The target is thioredoxin reductase-like selenoprotein T homolog CG3887 from Drosophila melanogaster.

Target sequence: EGEKEIPVTKFGQNIAPTMTFLYCYSCGYRKAFEDYVGLLGEKYPQIQVNGGNYDPPGLNYYLSKMIFALKIIIIVSVVSAVSPFTFLGLNTPSWWSHMQANKIYACMMIFFLGNMLEAQLISSGAFEITLNDVPVWSKLQTGRFPSPEVLFQIIDNHLQFTEKVQENPDFVK

Starting minibinder sequence: QPPPGSLEDKIEKLNKRLEELDEQNKGGFHSKFFQEYPRKTLAFVHHFFIGGDPKAALAAFLA

Folding the sequences together gives this model.
Amino acid sequence: EGEKEIPVTKFGQNIAPTMTFLYCYSCGYRKAFEDYVGLLGEKYPQIQVNGGNYDPPGLNYYLSKMIFALKIIIIVSVVSAVSPFTFLGLNTPSWWSHMQANKIYACMMIFFLGNMLEAQLISSGAFEITLNDVPVWSKLQTGRFPSPEVLFQIIDNHLQFTEKVQENPDFVK
Amino acid sequence: QPPPGSLEDKIEKLNKRLEELDEQNKGGFHSKFFQEYPRKTLAFVHHFFIGGDPKAALAAFLA
């Protein structure tokens, strides 16, 4: 029984298409994703819809970790009254003296601004849709969400193509 | 005009939500906060580090 021409499982690739939404969880897109799922479940009950978080690119991830580390280092330095400039043998700048004089405000704003910068780096604004692992829409490239009508057209085109492929003897039976 | 719970009603609701999210990204109140973040950061830096007034810096950032 070496029929390698029947290439894929009946569920994952050709019979039960899977649509995956990878979106930025921190961007407030969950309600939109749920609306898409409701529409798709009503109009296309045969497709399997999955959702997940879009992981940011590696450079932004590393930059956010560096900002986190710098935030902690600066806050500890301000609270402990230890100037890193003095440790290096440099004169303490006036802006550092302002932070030392206003520790509560400085630490609050460094923490707040640092967290906002970290969030901006991790918050990709992504809403990426794949159909059977083929990307069909990218908000990162287009800058827009797909209208439901466009999404329906994409799905209809895929289902029509899959039907033609299944009827073609080159693929199955 | 479409009946509540119909497919057309759900499409209209999604289109409205997408419109709100697009405004958030381009110039709505929520998008304005994210688009103004560099400007608000510069205002804070100016008031705190140049002016030496942390209360004005916080007020400028929150405005």

All structures and binding outcomes here are predictions from a model, and none has been measured.

The first candidate changes the binder from N to F at position 25, in helix 1, and K to E at position 55, in helix 3. The pair is expected to make no difference. Neither this candidate nor the start can be placed reliably on the target, so there are no contacts to compare. The start remains the parent, the design on which new substitutions are made.

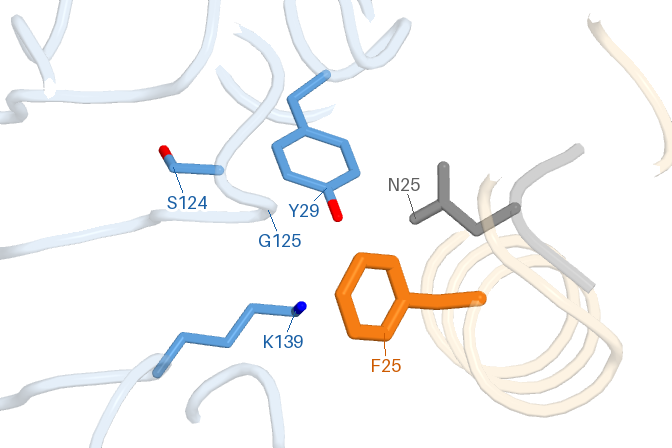
N to F at position 25, with the old side chain gray, the new one orange, and target Y29, S124, G125 and K139 blue. Here and below, any dashes link polar atoms that lie close in one sampled model; the discussion ignores those that don't recur across predictions.

T to N at position 41, in helix 2, is predicted to leave binding just as poor. A branched hydroxyl side chain becomes an amide, but the binder's placement stays uncertain. The parent is kept.

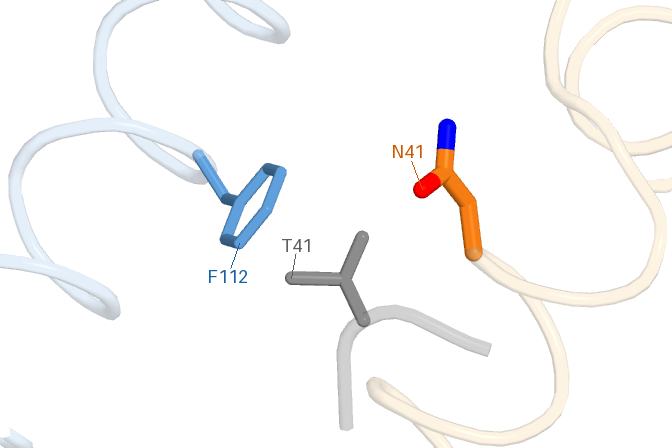
T to N at position 41 with target F112, the old binder overlaid on the new pose.

D to E at position 22, in helix 1, is expected neither to help nor to hurt. Lengthening the acidic side chain by one carbon yields no dependable binding mode, and the substitution is dropped.

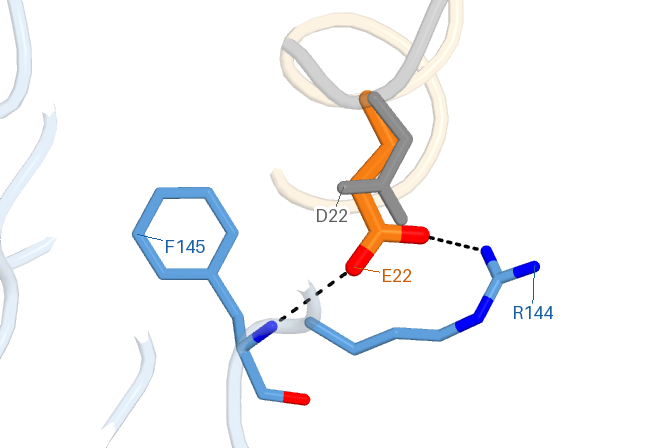
D to E at position 22, with target R144 and F145.

With F to L at position 61, in helix 3, the prediction is again unchanged. Exchanging an aromatic ring for a smaller aliphatic group leaves the interface unresolved, so the start is still the parent.

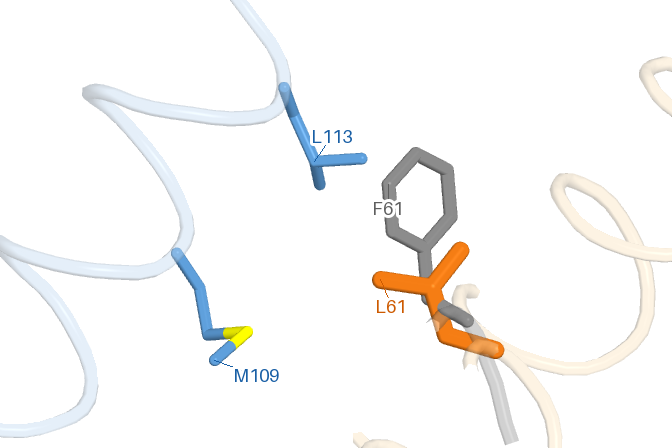
F to L at position 61 with target M109 and L113, the old binder overlaid on the new pose.

P to R at position 38, in helix 2, is predicted to stabilize the complex greatly. The binder now takes a defined position, with its R38 against target M116. Proline lacks a backbone amide hydrogen and distorts helices, so removing it may let helix 2 present a regular face to the target. Arginine's long aliphatic stem also suits a methionine neighbor, and this candidate alone cannot separate the two effects. It becomes the parent.

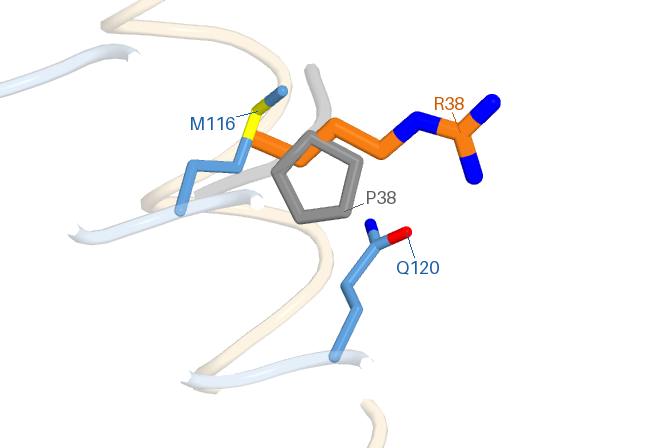
P to R at position 38, with target M116 and Q120.

The next candidate combines R to S at position 38 with P to M at position 54, in helix 3, and is expected to hurt slightly. Binder S38 still meets target M116. Binder P54 rests against target N102 and Y105, whereas M54 keeps only Y105. In helix 1, binder K10 and L14 lose target L39, although binder K13 gains a salt bridge to target D35. The lost packing may explain the small cost, which could come from either substitution. Neither is kept.

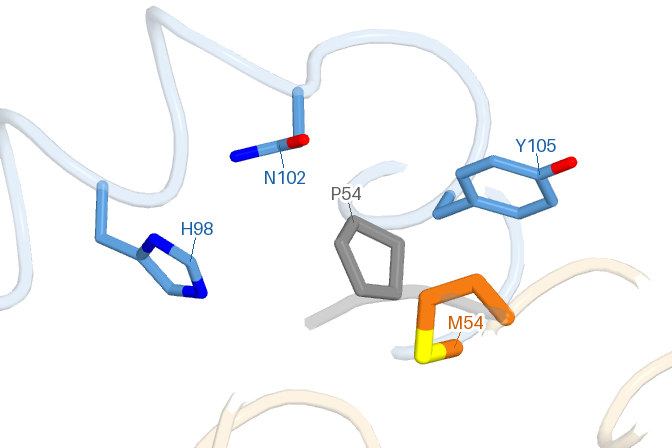
P to M at position 54, with target H98, N102 and Y105.

Pairing R to S at position 38 with F to D at position 48, in helix 2, is predicted to destabilize the complex severely. In the parent, F48 nestles among target H98, M99, N102, Y105, A106 and M109, and its backbone hydrogen-bonds to H98. The candidate has no reliable placement. Because S38 was compatible with a defined complex in the previous candidate, D48 is the likelier cause: a short, charged carboxylate cannot fill the ring's space and is costly to bury. The parent stands.

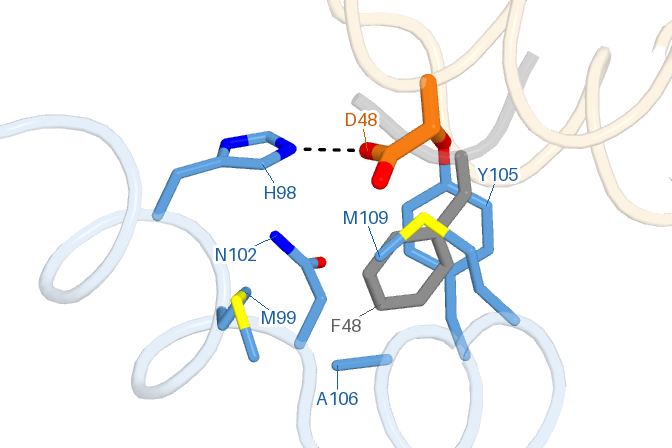
F to D at position 48, with target H98, M99, N102, Y105, A106 and M109.

V to F at position 45, in helix 2, leaves predicted stability about the same. Both side chains lie against target M109, so the larger ring finds no additional packing partner. Elsewhere, binder N25 picks up target Y29, and binder F29 picks up target A119 and Q120, without a net benefit. Valine appears to be sufficient here and is retained.

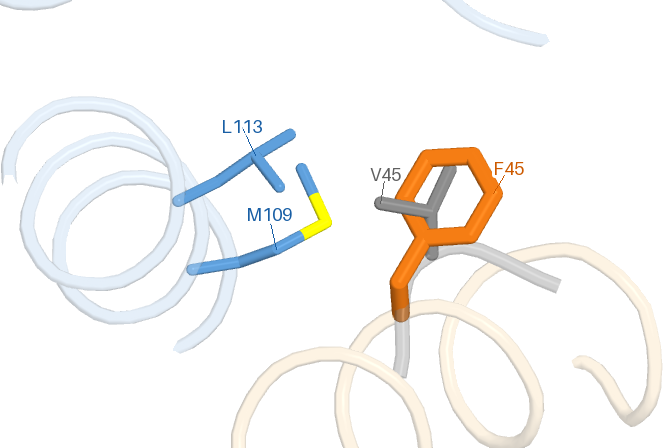
V to F at position 45, with target M109 and L113.

Together, L to E at position 7, in helix 1, and F to L at position 61 are expected to hurt. Binder L7 lies along target L39 and E42, while E7 instead forms a salt bridge with target K43. Position 61 keeps its contact with target F112. Binder K10 and L14 also lose target L39, and binder L21 loses target Y29. The salt bridge and new backbone hydrogen bonds from binder K26 and G28 apparently do not repay the lost helix 1 packing, though the smaller L61 may contribute too. The candidate is set aside.

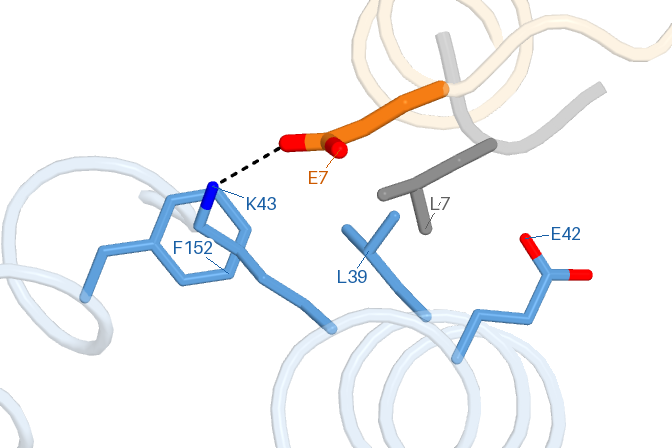
L to E at position 7, with target L39, E42, K43 and F152.

R to S at position 17 and D to E at position 22, both in helix 1, are predicted to stabilize the complex slightly. Binder R17 lies against target K31, A32 and D35 and forms a salt bridge with D35, whereas S17 only grazes K31 and D35. Binder E22, like D22 before it, just brushes target R144 and F145. These contacts do not explain the gain, and neither substitution can take sole credit. Both pass into the new parent.

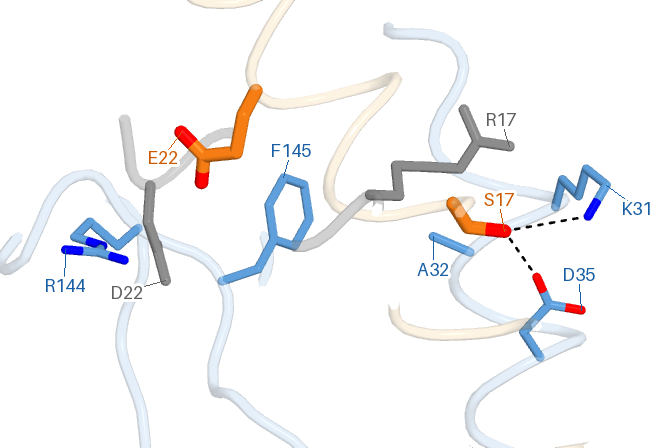
R to S at position 17 and D to E at position 22, with target K31, A32, D35, R144 and F145.

F to T at position 29, in the loop after helix 1, is expected to have little effect. The ring contacts target C27, S123, S124 and G125. Threonine keeps G125 and hydrogen-bonds to S123. Binder Q24 and H30 also gain hydrogen bonds, while binder F34 and F44 lose some packing. Polar contacts seem to offset nonpolar ones around this loop, and the parent keeps F29.

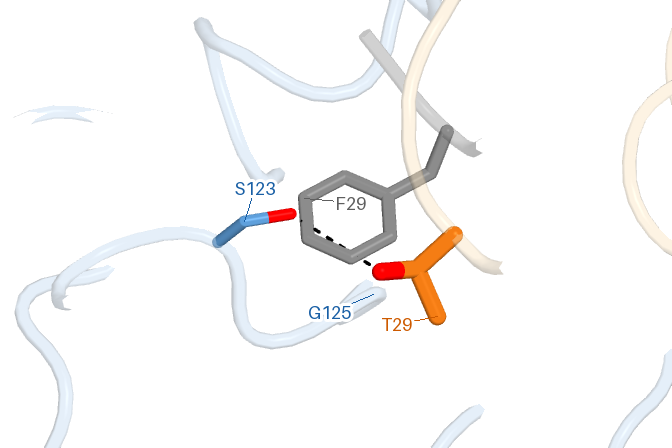
F to T at position 29 with target S123 and G125, the old binder overlaid on the new pose.

For Y to F at position 37 with T to L at position 41, both in helix 2, the prediction is a large destabilization. In the parent, Y37 contacts target F112 and M116 and hydrogen-bonds to the F112 backbone, while T41 sits against target F112, L113 and M116. The candidate no longer docks convincingly. Phenylalanine lacks the tyrosine hydroxyl, and leucine may crowd a close approach between helices, so either could be responsible. Both are discarded.

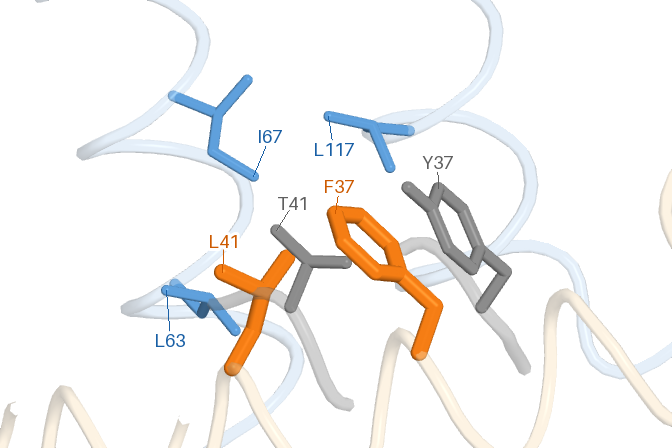
Y to F at position 37 and T to L at position 41 with target L63, I67 and L117, the old binder overlaid on the new pose.

A candidate carrying R to L at position 38 and P to F at position 54 is expected to hurt greatly. The parent's R38 meets target M116, and its P54 meets target N102 and Y105, but no trustworthy arrangement survives the change. A bulky ring may fit poorly where compact proline sat. Leucine would ordinarily suit a methionine neighbor, yet its own effect is not isolated. The parent is unchanged.

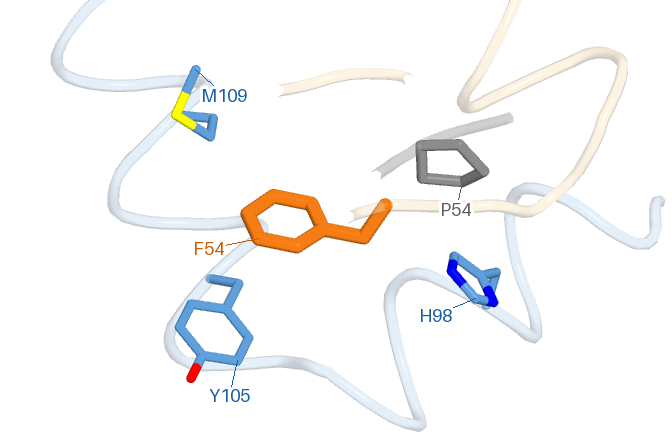
P to F at position 54 with target H98, Y105 and M109, the old binder overlaid on the new pose.

S to E at position 17 and L to I at position 21, in helix 1, are predicted to be roughly neutral. Where serine made only glancing contact, E17 lies against target K31 and A32, with a salt bridge to K31 and a hydrogen bond to the A32 backbone. It also approaches the negative charge of target D35, which may cancel the benefit. Binder I21 preserves leucine's contacts with target Y29 and F145. Neither substitution is carried forward.

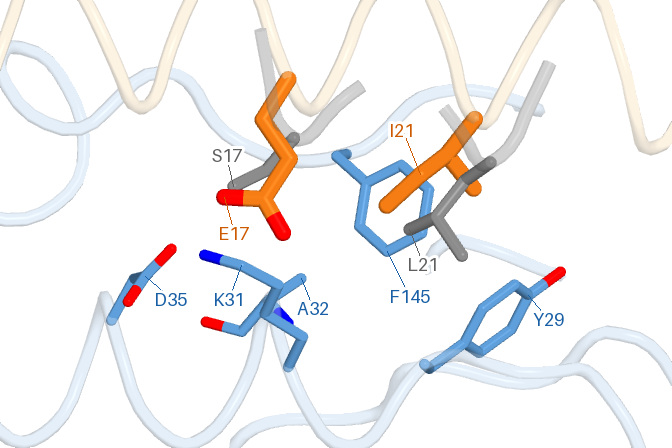
S to E at position 17 and L to I at position 21 with target Y29, K31, A32, D35 and F145, the old binder overlaid on the new pose.

N to W at position 25 together with F to R at position 61 is predicted to destabilize the complex. Binder N25 only skims the target, whereas W25 lies against target C27 and Y29 and hydrogen-bonds to the C27 backbone. Binder R61 still reaches target F112, but brings a charge to a contact between aromatic rings. Meanwhile, binder F34 trades target M116 and Q120 for S123, and binder K10 loses target L39. The charge or these shifts may outweigh the added contacts, and the pair is dropped.

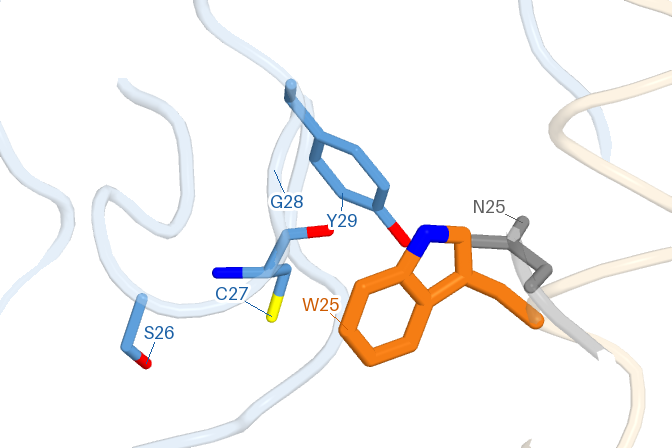
N to W at position 25 with target S26, C27, G28 and Y29, the old binder overlaid on the new pose.

R to N at position 38 is expected to leave binding much as it is. Asparagine keeps the contact with target M116. Binder H30 gains target C27, while other helix 2 residues lose some packing with target L113 and M116. This suggests that the earlier gain at position 38 owed more to removing proline than to adding a positive charge. R38 stays in the parent.

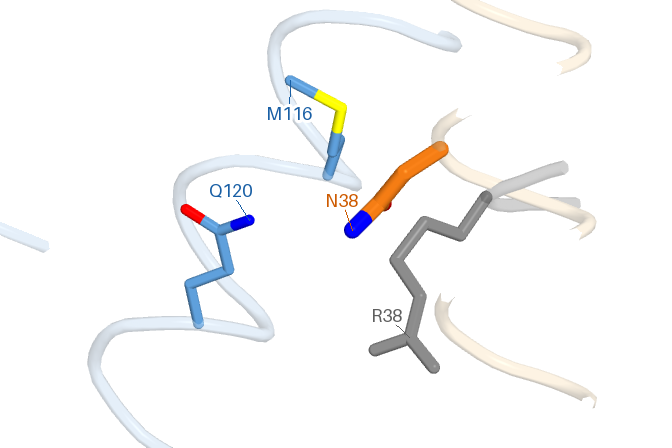
R to N at position 38 with target M116 and Q120, the old binder overlaid on the new pose.

Combining T to N at position 41 with F to Y at position 61 is expected to help slightly. Binder N41 retains threonine's contacts with target F112, L113 and M116 and adds a hydrogen bond to the L113 backbone. Binder Y61 keeps a ring against target F112. Elsewhere, binder N15 gains a hydrogen bond to target E149, while binder Y37 loses both its hydrogen bond and its packing with target F112. The new hydrogen bonds may supply the gain, but the credit belongs to the pair. N41 alone did nothing for the start, perhaps because P38 left no settled interface to improve. This candidate becomes the parent.

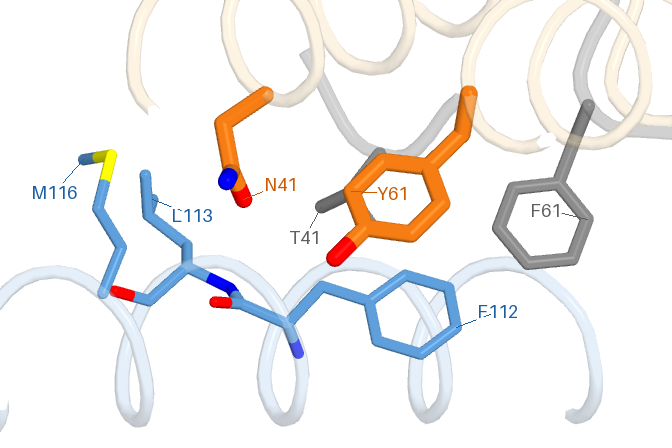
T to N at position 41 and F to Y at position 61, with target F112, L113 and M116.

N to K at position 25 with F to L at position 44, in helix 2, is predicted to destabilize the complex sharply. The parent's N25 hardly reaches target C27 and Y29, whereas its F44 covers target M108, M109 and F112. The candidate's placement is unreliable. Losing the broad ring from that hydrophobic patch is the more plausible cause, though an effect of the lysine cannot be excluded. The parent is retained.

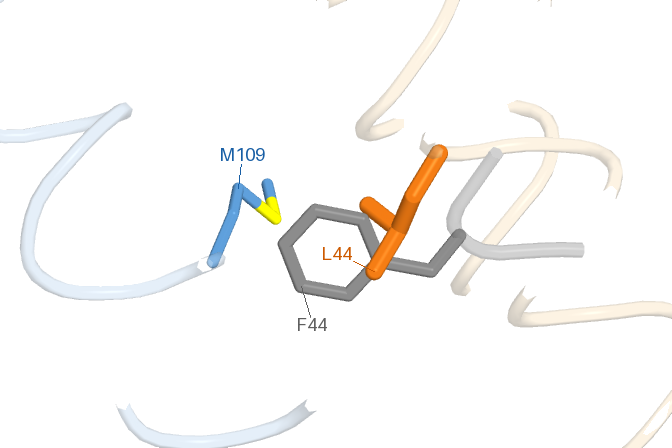
F to L at position 44 with target M109, the old binder overlaid on the new pose.

R to L at position 38 and N to S at position 41 are expected to hurt badly. In this parent, R38 contacts target M116 and hydrogen-bonds to target Q120, while N41 contacts target F112, L113 and M116 and bonds to the L113 backbone. With both replaced, no credible binding mode remains. The leucine side chain cannot hydrogen-bond, and serine may be too short to stand in for asparagine. Both candidates containing L38 lose their placement, which casts suspicion on it without isolating it. The pair is rejected.

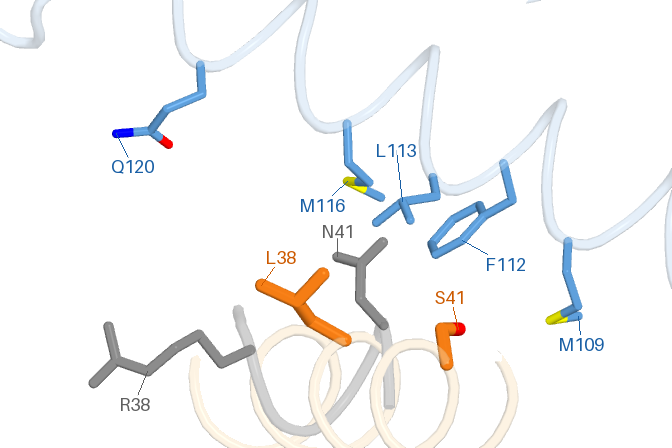
R to L at position 38 and N to S at position 41, with target M109, F112, L113, M116 and Q120.

The best design overall carries R to S at position 17, D to E at position 22, P to R at position 38, T to N at position 41 and F to Y at position 61. It is predicted to form a far more stable complex than the start, with moderate confidence in the modelled interface.

Final sequence: QPPPGSLEDKIEKLNKSLEELEEQNKGGFHSKFFQEYRRKNLAFVHHFFIGGDPKAALAAYLA

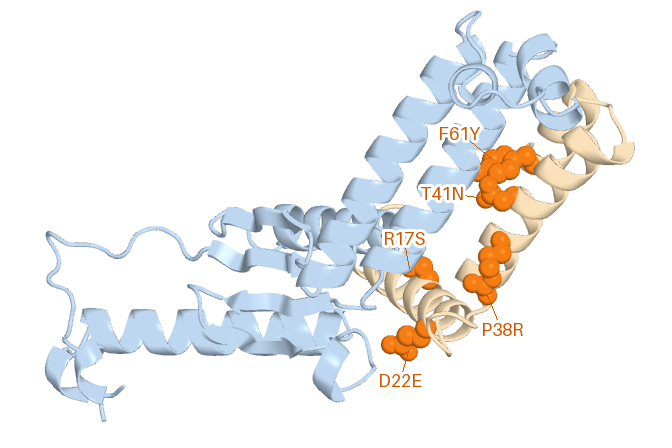
The whole final complex, with the target pale blue, the binder pale orange and the side chains that differ from the start as orange spheres.

The predictions favor a binder whose helix 2 runs along the target's methionine-rich surface, with no proline at position 38. Arginine and asparagine serve about equally there, beside target M116. At binder position 41, a modestly sized polar residue, threonine or asparagine, fits against target F112, L113 and M116. Farther along, large aromatic side chains appear preferred: binder F44 on target M108, M109 and F112, and binder F48 among the target residues from H98 to M109. Binder F49, never varied, extends this patch to target W95, and valine is enough at position 45.

The flanking helices add mostly nonpolar packing. In helix 3, the favored design has compact P54 against target N102 and Y105, and an aromatic residue at position 61 against target F112. In helix 1, binder L7, I11, L14, L18 and L21 cover a surface that includes target Y29, Y36, L39, F145 and P148, with polar links from binder K10, N15 and E22. Binder positions 17 and 29 accept quite different side chains.

The predictions argue against charge at binder position 48 and, more tentatively, at 7 and 61. They also caution against shrinking F44, placing a bulky ring at 54, using leucine at 38 or serine at 41, and making 37 and 41 nonpolar together. Each of these cautions comes from paired substitutions, so the share belonging to any one residue remains an inference.